Designing a minibinder for a PilZ domain-containing protein

A surface that mixes hydrophobic and charged side chains poses a double problem: a binder must cover the nonpolar groups without stranding charges away from water or crowding like against like. This site, on a PilZ domain-containing protein from Alphaproteobacteria, sets isoleucines and a methionine among arginines and aspartates.

Target sequence: MFWSIAAARSKPIGAIGRKHMSQLATGQKWTYRAPAGFEGSRVVVGAILSFADRERIICCGVSGAPRRLPCGAIDLVTIPFLPMTERAFLATVEYPDGTGDLPLGFAGALADWSDDSRGLTTFTVPFEGFLDRMIAMQMAAIIERTAA

Starting binder, 82 residues with three helices: SNKIKKMSIEELRELIRETEEVIERVSEIIAEAEAAAESGESPEEVYANMSKEEMRFYKEMLKMLKKLLKELKKALKKKEAQ

Here is the predicted structure of the unmutated complex.
Amino acid sequence: MFWSIAAARSKPIGAIGRKHMSQLATGQKWTYRAPAGFEGSRVVVGAILSFADRERIICCGVSGAPRRLPCGAIDLVTIPFLPMTERAFLATVEYPDGTGDLPLGFAGALADWSDDSRGLTTFTVPFEGFLDRMIAMQMAAIIERTAA
Amino acid sequence: SNKIKKMSIEELRELIRETEEVIERVSEIIAEAEAAAESGESPEEVYANMSKEEMRFYKEMLKMLKKLLKELKKALKKKEAQ
């Protein structure tokens, strides 16, 4: 079976609660629980994909994230494209911090990801600063989801 | 297991894609750690970056993911034949 790209929907939302998720917007910059020493790292919302019958996908760029090098050092890295379910995104971020620019590679990565005939691969676990740990968390979540 | 049998064709395809991507990324992590150890360039740094327990964890989880992938593909093939 093939994936499909759902068209974004726009509808008036009447009495919206103050904490309702429809207030997410592209260009928003957010803090998150970054590791000690990396509190300057930020998540910027680059695209919000809406679907009629599934959870939204929030596509982000991350600046100033820590990366563990093979030699043992930790440097700063930009993650140009990080697609998360809305639930994973909300579990990641803490406080709004104005607006921000997306990393240089975001648009190209979004296009490649959107055009993938295999579907829209998406993280369902929160980001906590280290991408390799996010991958390990995703691995555990996959295994747990299929356990009897 | 029972959860896999209840999944739709589309759910199985999505989970297969997720599982394949994670297998690829975990395999890269392991390969990089092993290449550093083999070169002798920084054997102690490999242990410093990835403890013996962490390496065992990644390898065990990779084994379980590969087994799961085979089960998912078998289930998908069965549903597509119905």

All structures and outcomes here are model predictions, untested by experiment. Each round mutates the binder, beginning from the running best.

Round 1. The mutation p.Ser1Gln is expected to make little difference. Neither the starting binder nor this amino-terminal variant can be placed reliably on the target, so there are no contacts to compare. The start remains the running best.

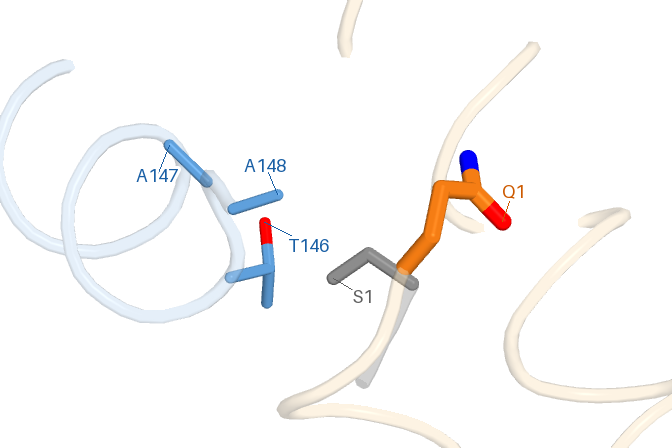
Binder mutation p.Ser1Gln, old side chain gray and new orange, with target Thr146, Ala147 and Ala148 in blue. Each close-up shows one of several predicted models, with close polar atoms joined by dashes; only those that persist from model to model count as bonds in the text.

Round 2. Together, p.Ile4Thr, p.Thr19Ile and p.Leu68Pro are expected to hurt, and are dropped. With no dependable pose, contacts cannot explain this. Proline may disrupt helix 3, but its effect is not isolated.

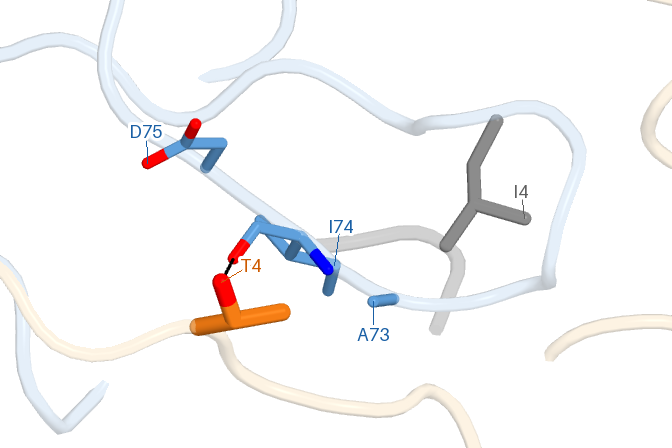
Mutation p.Ile4Thr with target Ala73, Ile74 and Asp75.

Round 3. With p.Asn49Gly, no appreciable change is expected. Glycine allows a loop more freedom, but the binder's placement stays uncertain, and the start is retained.

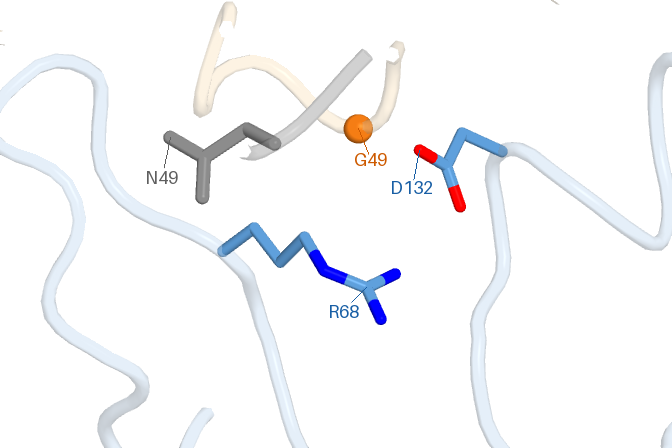
Mutation p.Asn49Gly with target Arg68 and Asp132.

Round 4. Combining p.Asn49Ser, p.Met50Phe and p.Phe57Glu is expected to help greatly. A defined pose emerges, in which the binder's loop residue Ser49 grazes target Arg67, Arg68 and Asp132, and Phe50 brushes target Arg68 and Pro70. On helix 3, Glu57 just reaches target Arg133. An acid plausibly suits this arginine-rich patch, though no mutation can take individual credit. All three enter the running best.

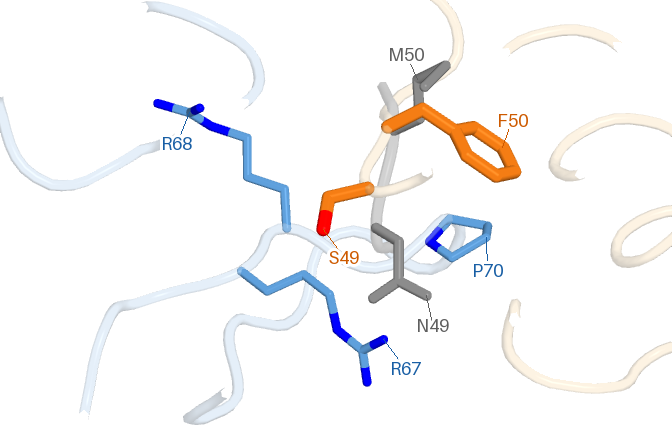
Mutations p.Asn49Ser and p.Met50Phe with target Arg67, Arg68 and Pro70.

Round 5. The set p.Arg17Glu, p.Ser49Asn and p.Glu57Lys is expected to hurt badly, and is discarded. Binder Arg17 lies against target Arg118 beforehand; afterward, no reliable pose remains. Lys57 may repel target Arg133, but the other two changes could matter as much.

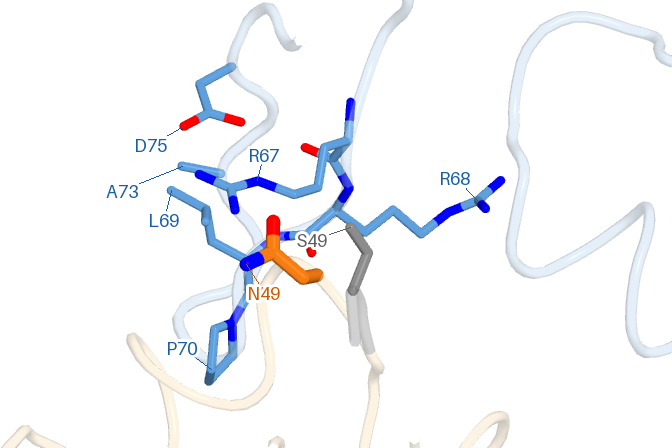
Mutation p.Ser49Asn with target Arg67, Arg68, Leu69 and Pro70.

Round 6. On its own, p.Leu72His is expected to hurt. Histidine, on helix 3, sits more firmly against target Thr146 than leucine does, but the pose moves and binder Lys3 and Leu68 lose their packing there. New contacts, including two with target Ile143, apparently do not compensate. Leu72 stays.

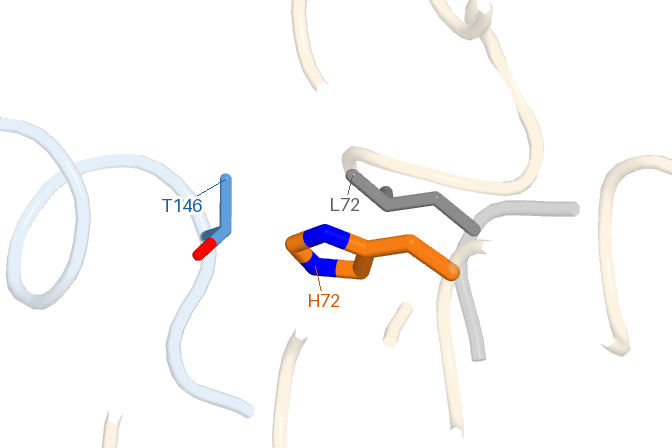
Mutation p.Leu72His with target Thr146.

Round 7. The loop mutation p.Val46Met is expected to be roughly neutral. Valine rests against target Val77 and Ile79, whereas methionine only skims target Arg67. Fresh packing nearby, such as binder Tyr47 on target Pro80, may offset the loss. The running best is unchanged.

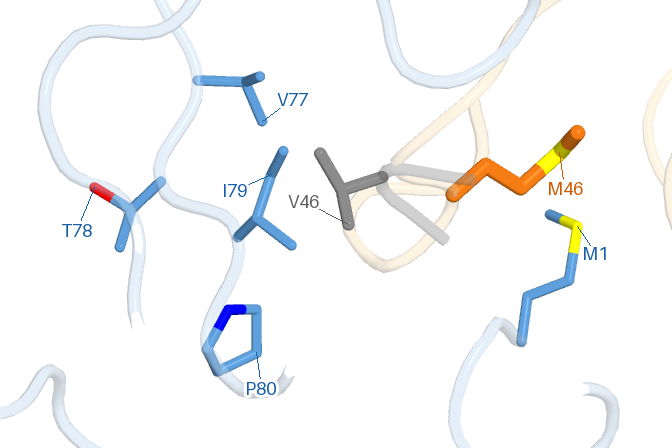
Mutation p.Val46Met with target Val77, Ile79 and Pro80.

Round 8. In helix 2, p.Glu24Val is expected to hurt. A salt bridge to target Arg118 becomes simple packing, suggesting that charge pairing is worth more than nonpolar contact in this pose. Glu24 is kept.

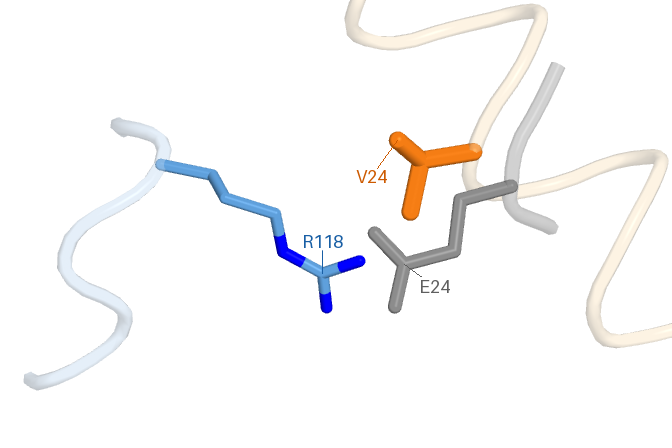
Mutation p.Glu24Val with target Arg118.

Round 9. Applying p.Ile4Tyr, p.Val46Ser and p.Ser49Asn is expected to hurt severely. Binder residue 4 still meets target Thr146, but the pose changes: Ser46 gives up valine's contacts with target Val77 and Ile79, and Asn49 settles against target Arg68. Lost hydrophobic packing may contribute, although round 7 tolerates losing those same contacts. None is retained.

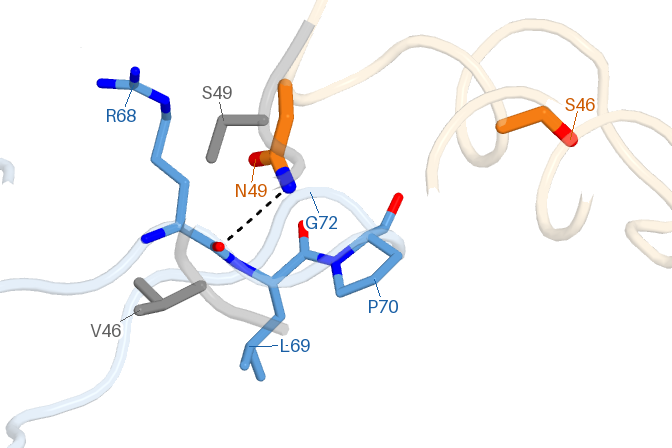
Mutations p.Ser49Asn and p.Val46Ser with target Arg68, Leu69, Pro70 and Gly72.

Round 10. Jointly, p.Leu15Gln, p.Thr19Trp and p.Glu54Tyr are expected to hurt greatly, and are set aside. Beforehand, binder Leu15 and Thr19 lightly touch target Ile142, and Glu54 forms a salt bridge with target Arg68. The variant has no settled placement, perhaps because it removes that charge while adding polarity and bulk beside the isoleucine.

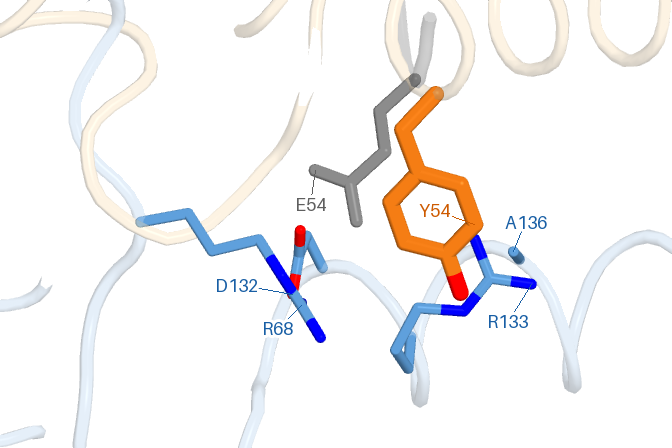
Mutation p.Glu54Tyr with target Arg68, Asp132, Arg133 and Ala136.

Round 11. The trio p.Lys3Trp, p.Val46Gln and p.Glu54Arg is expected to hurt badly, and is rejected. The defined pose disappears, and with it binder Lys3's hydrogen bond to the backbone of target Ala147. Arg54 would face target Arg68 with a like charge, one possible cause among several.

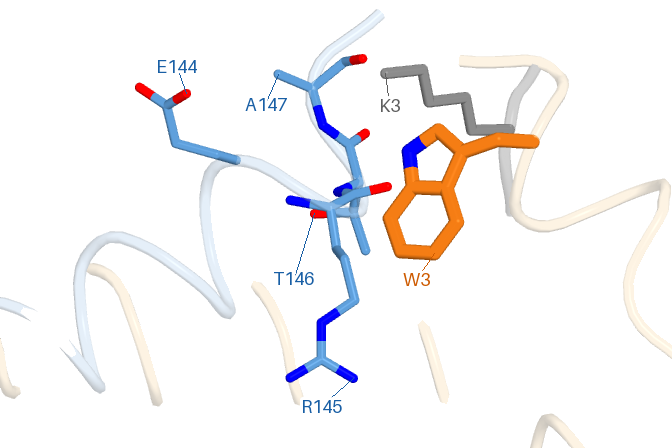
Mutation p.Lys3Trp with target Glu144, Arg145, Thr146 and Ala147.

Round 12. Introducing p.Glu45Lys, p.Glu57Phe and p.Leu65Val is expected to hurt a great deal. Binder residue 45 makes no lasting contact either way. Phe57 brushes target Ala136 instead of Arg133, while Val65 keeps target Met139 and Ile143 but no longer reaches Ile142. The missing acid or the shorter side chain could be responsible. The running best stands.

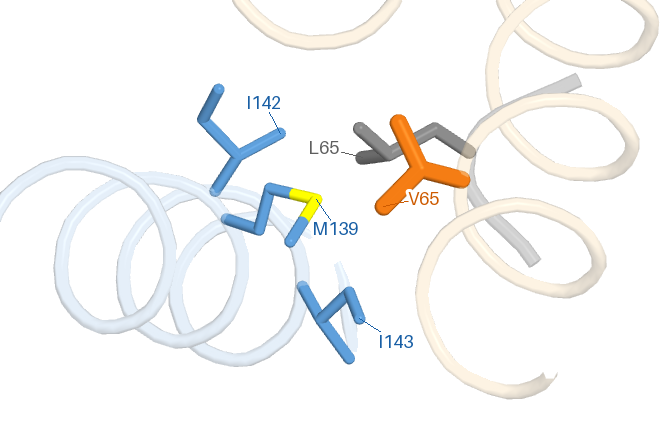
Mutation p.Leu65Val with target Met139, Ile142 and Ile143.

Round 13. In combination, p.Glu21Gln, p.Glu28Ala and p.Phe50Ala are expected to hurt severely, and are not kept. Binder Gln21 hydrogen-bonds to target Thr121 and ends a like-charge encounter with Asp116, but forfeits the salt bridge to Arg118. Binder residue 28 has no consistent partner, and Ala50 loses phenylalanine's light contacts. The losses at 21 and 50 are the likelier causes.

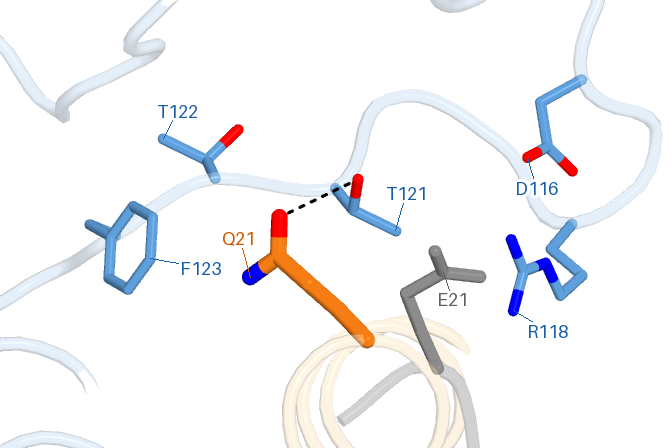
Mutation p.Glu21Gln with target Asp116, Arg118 and Thr121.

Round 14. The mutations p.Arg25Gln, p.Ser49Asn and p.Phe50Met are expected to hurt greatly. As the binder moves, residue 25 trades a like-charge approach to target Arg118 for slight contact with Ile135. Binder Asn49 meets target Pro70, and Met50 has no stable partner. The loop reversions may outweigh any electrostatic relief. All three are dropped.

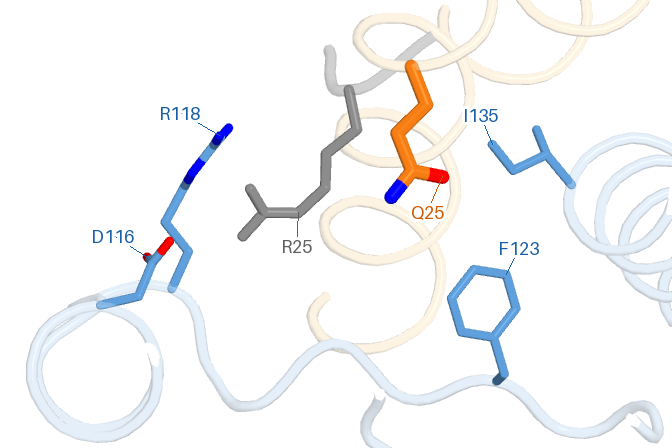
Mutation p.Arg25Gln with target Asp116, Arg118, Phe123 and Ile135.

Round 15. By itself, p.Phe50Lys is expected to hurt badly. The ring's glancing contacts with target Arg68 and Pro70 vanish, the binder repositions, and its Tyr58 leaves target Met139. Aromatic rings can lie against arginine and proline, whereas lysine brings a like charge. A preference for the ring would also fit the alanine and methionine variants. Phe50 stays.

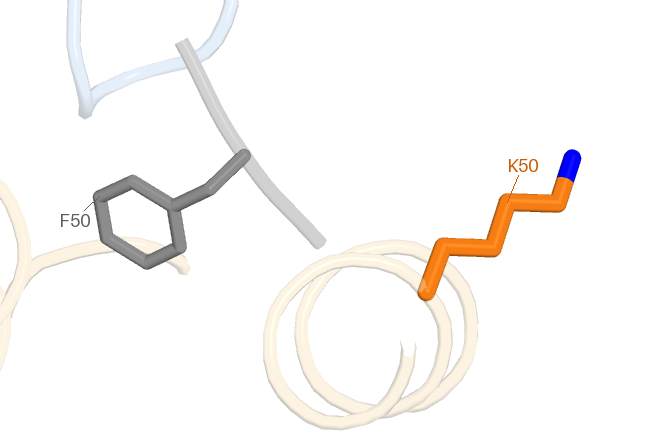
Mutation p.Phe50Lys, with no target residue near enough to draw.

Round 16. Making p.Val22Asn is expected to hurt severely. Valine packs against target Ile142; asparagine, in an altered pose, lies against target Met139. An amide probably pays for shedding water on this nonpolar surface, which offers few hydrogen bonds in return. Val22 is retained.

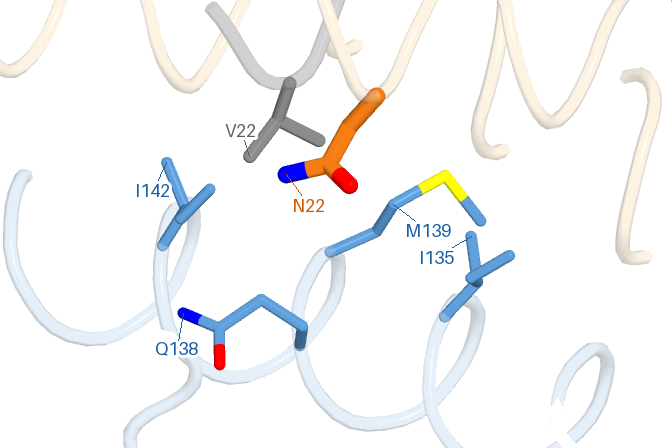
Mutation p.Val22Asn with target Ile135, Gln138, Met139 and Ile142.

Round 17. On helix 2, p.Arg25Ala is expected to help greatly, and joins the running best. Arginine sits close to target Arg118, whereas alanine packs against target Ile135. The binder resettles, its Glu14 gaining a salt bridge to target Arg54 and a backbone hydrogen bond with Arg118. Removing charge and bulk plausibly permits this arrangement, which prevails despite losing contacts that include binder Glu24's salt bridge.

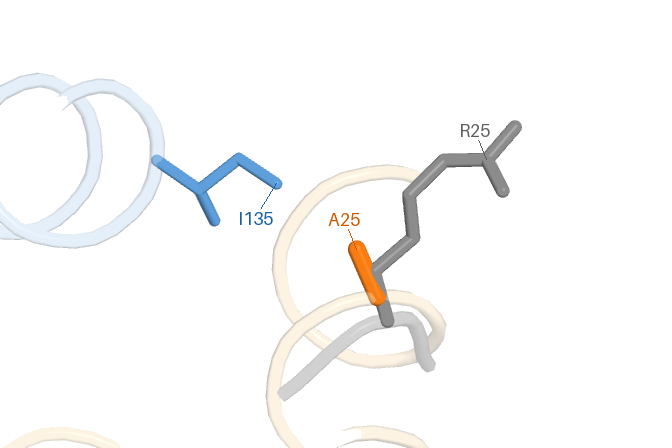
Mutation p.Arg25Ala with target Ile135.

The best design overall comes from round 17 and carries p.Arg25Ala, p.Asn49Ser, p.Met50Phe and p.Phe57Glu. It is predicted to be far better than the start, with a confidently modelled interface.

Final sequence: SNKIKKMSIEELRELIRETEEVIEAVSEIIAEAEAAAESGESPEEVYASFSKEEMREYKEMLKMLKKLLKELKKALKKKEAQ

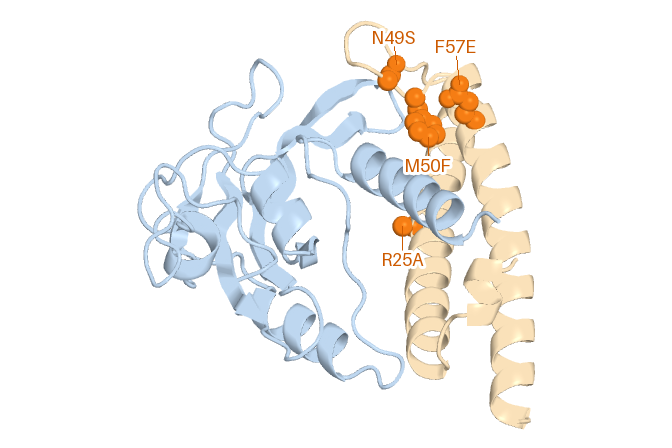
The final complex, target pale blue and binder pale orange, with side chains that differ from the start as orange spheres.

The predictions favor a nonpolar binder face against target Ile135, Met139, Ile142 and Ile143. Binder Val22, Val26, Met61, Met64 and Leu65 supply it, along with a small residue at 25. Around it, they favor acids facing arginines: binder Glu14 with target Arg54, Glu18 with target Arg145, Glu20 with target Arg118, and Glu54 with target Arg68 and Arg133. Binder Arg17 pairs with target Asp116, while Ser49 and aromatic Phe50 engage target Arg68. Single mutations support positions 22, 25 and 50 most strongly; Ser49 and Glu57 are supported only in combination, and most others by modelled contacts.

The predictions disfavor arginine at binder position 25, lysine at 50, a polar amide at 22 and histidine at 72. They also caution against exchanging a salt bridge for mere packing while the pose depends on it.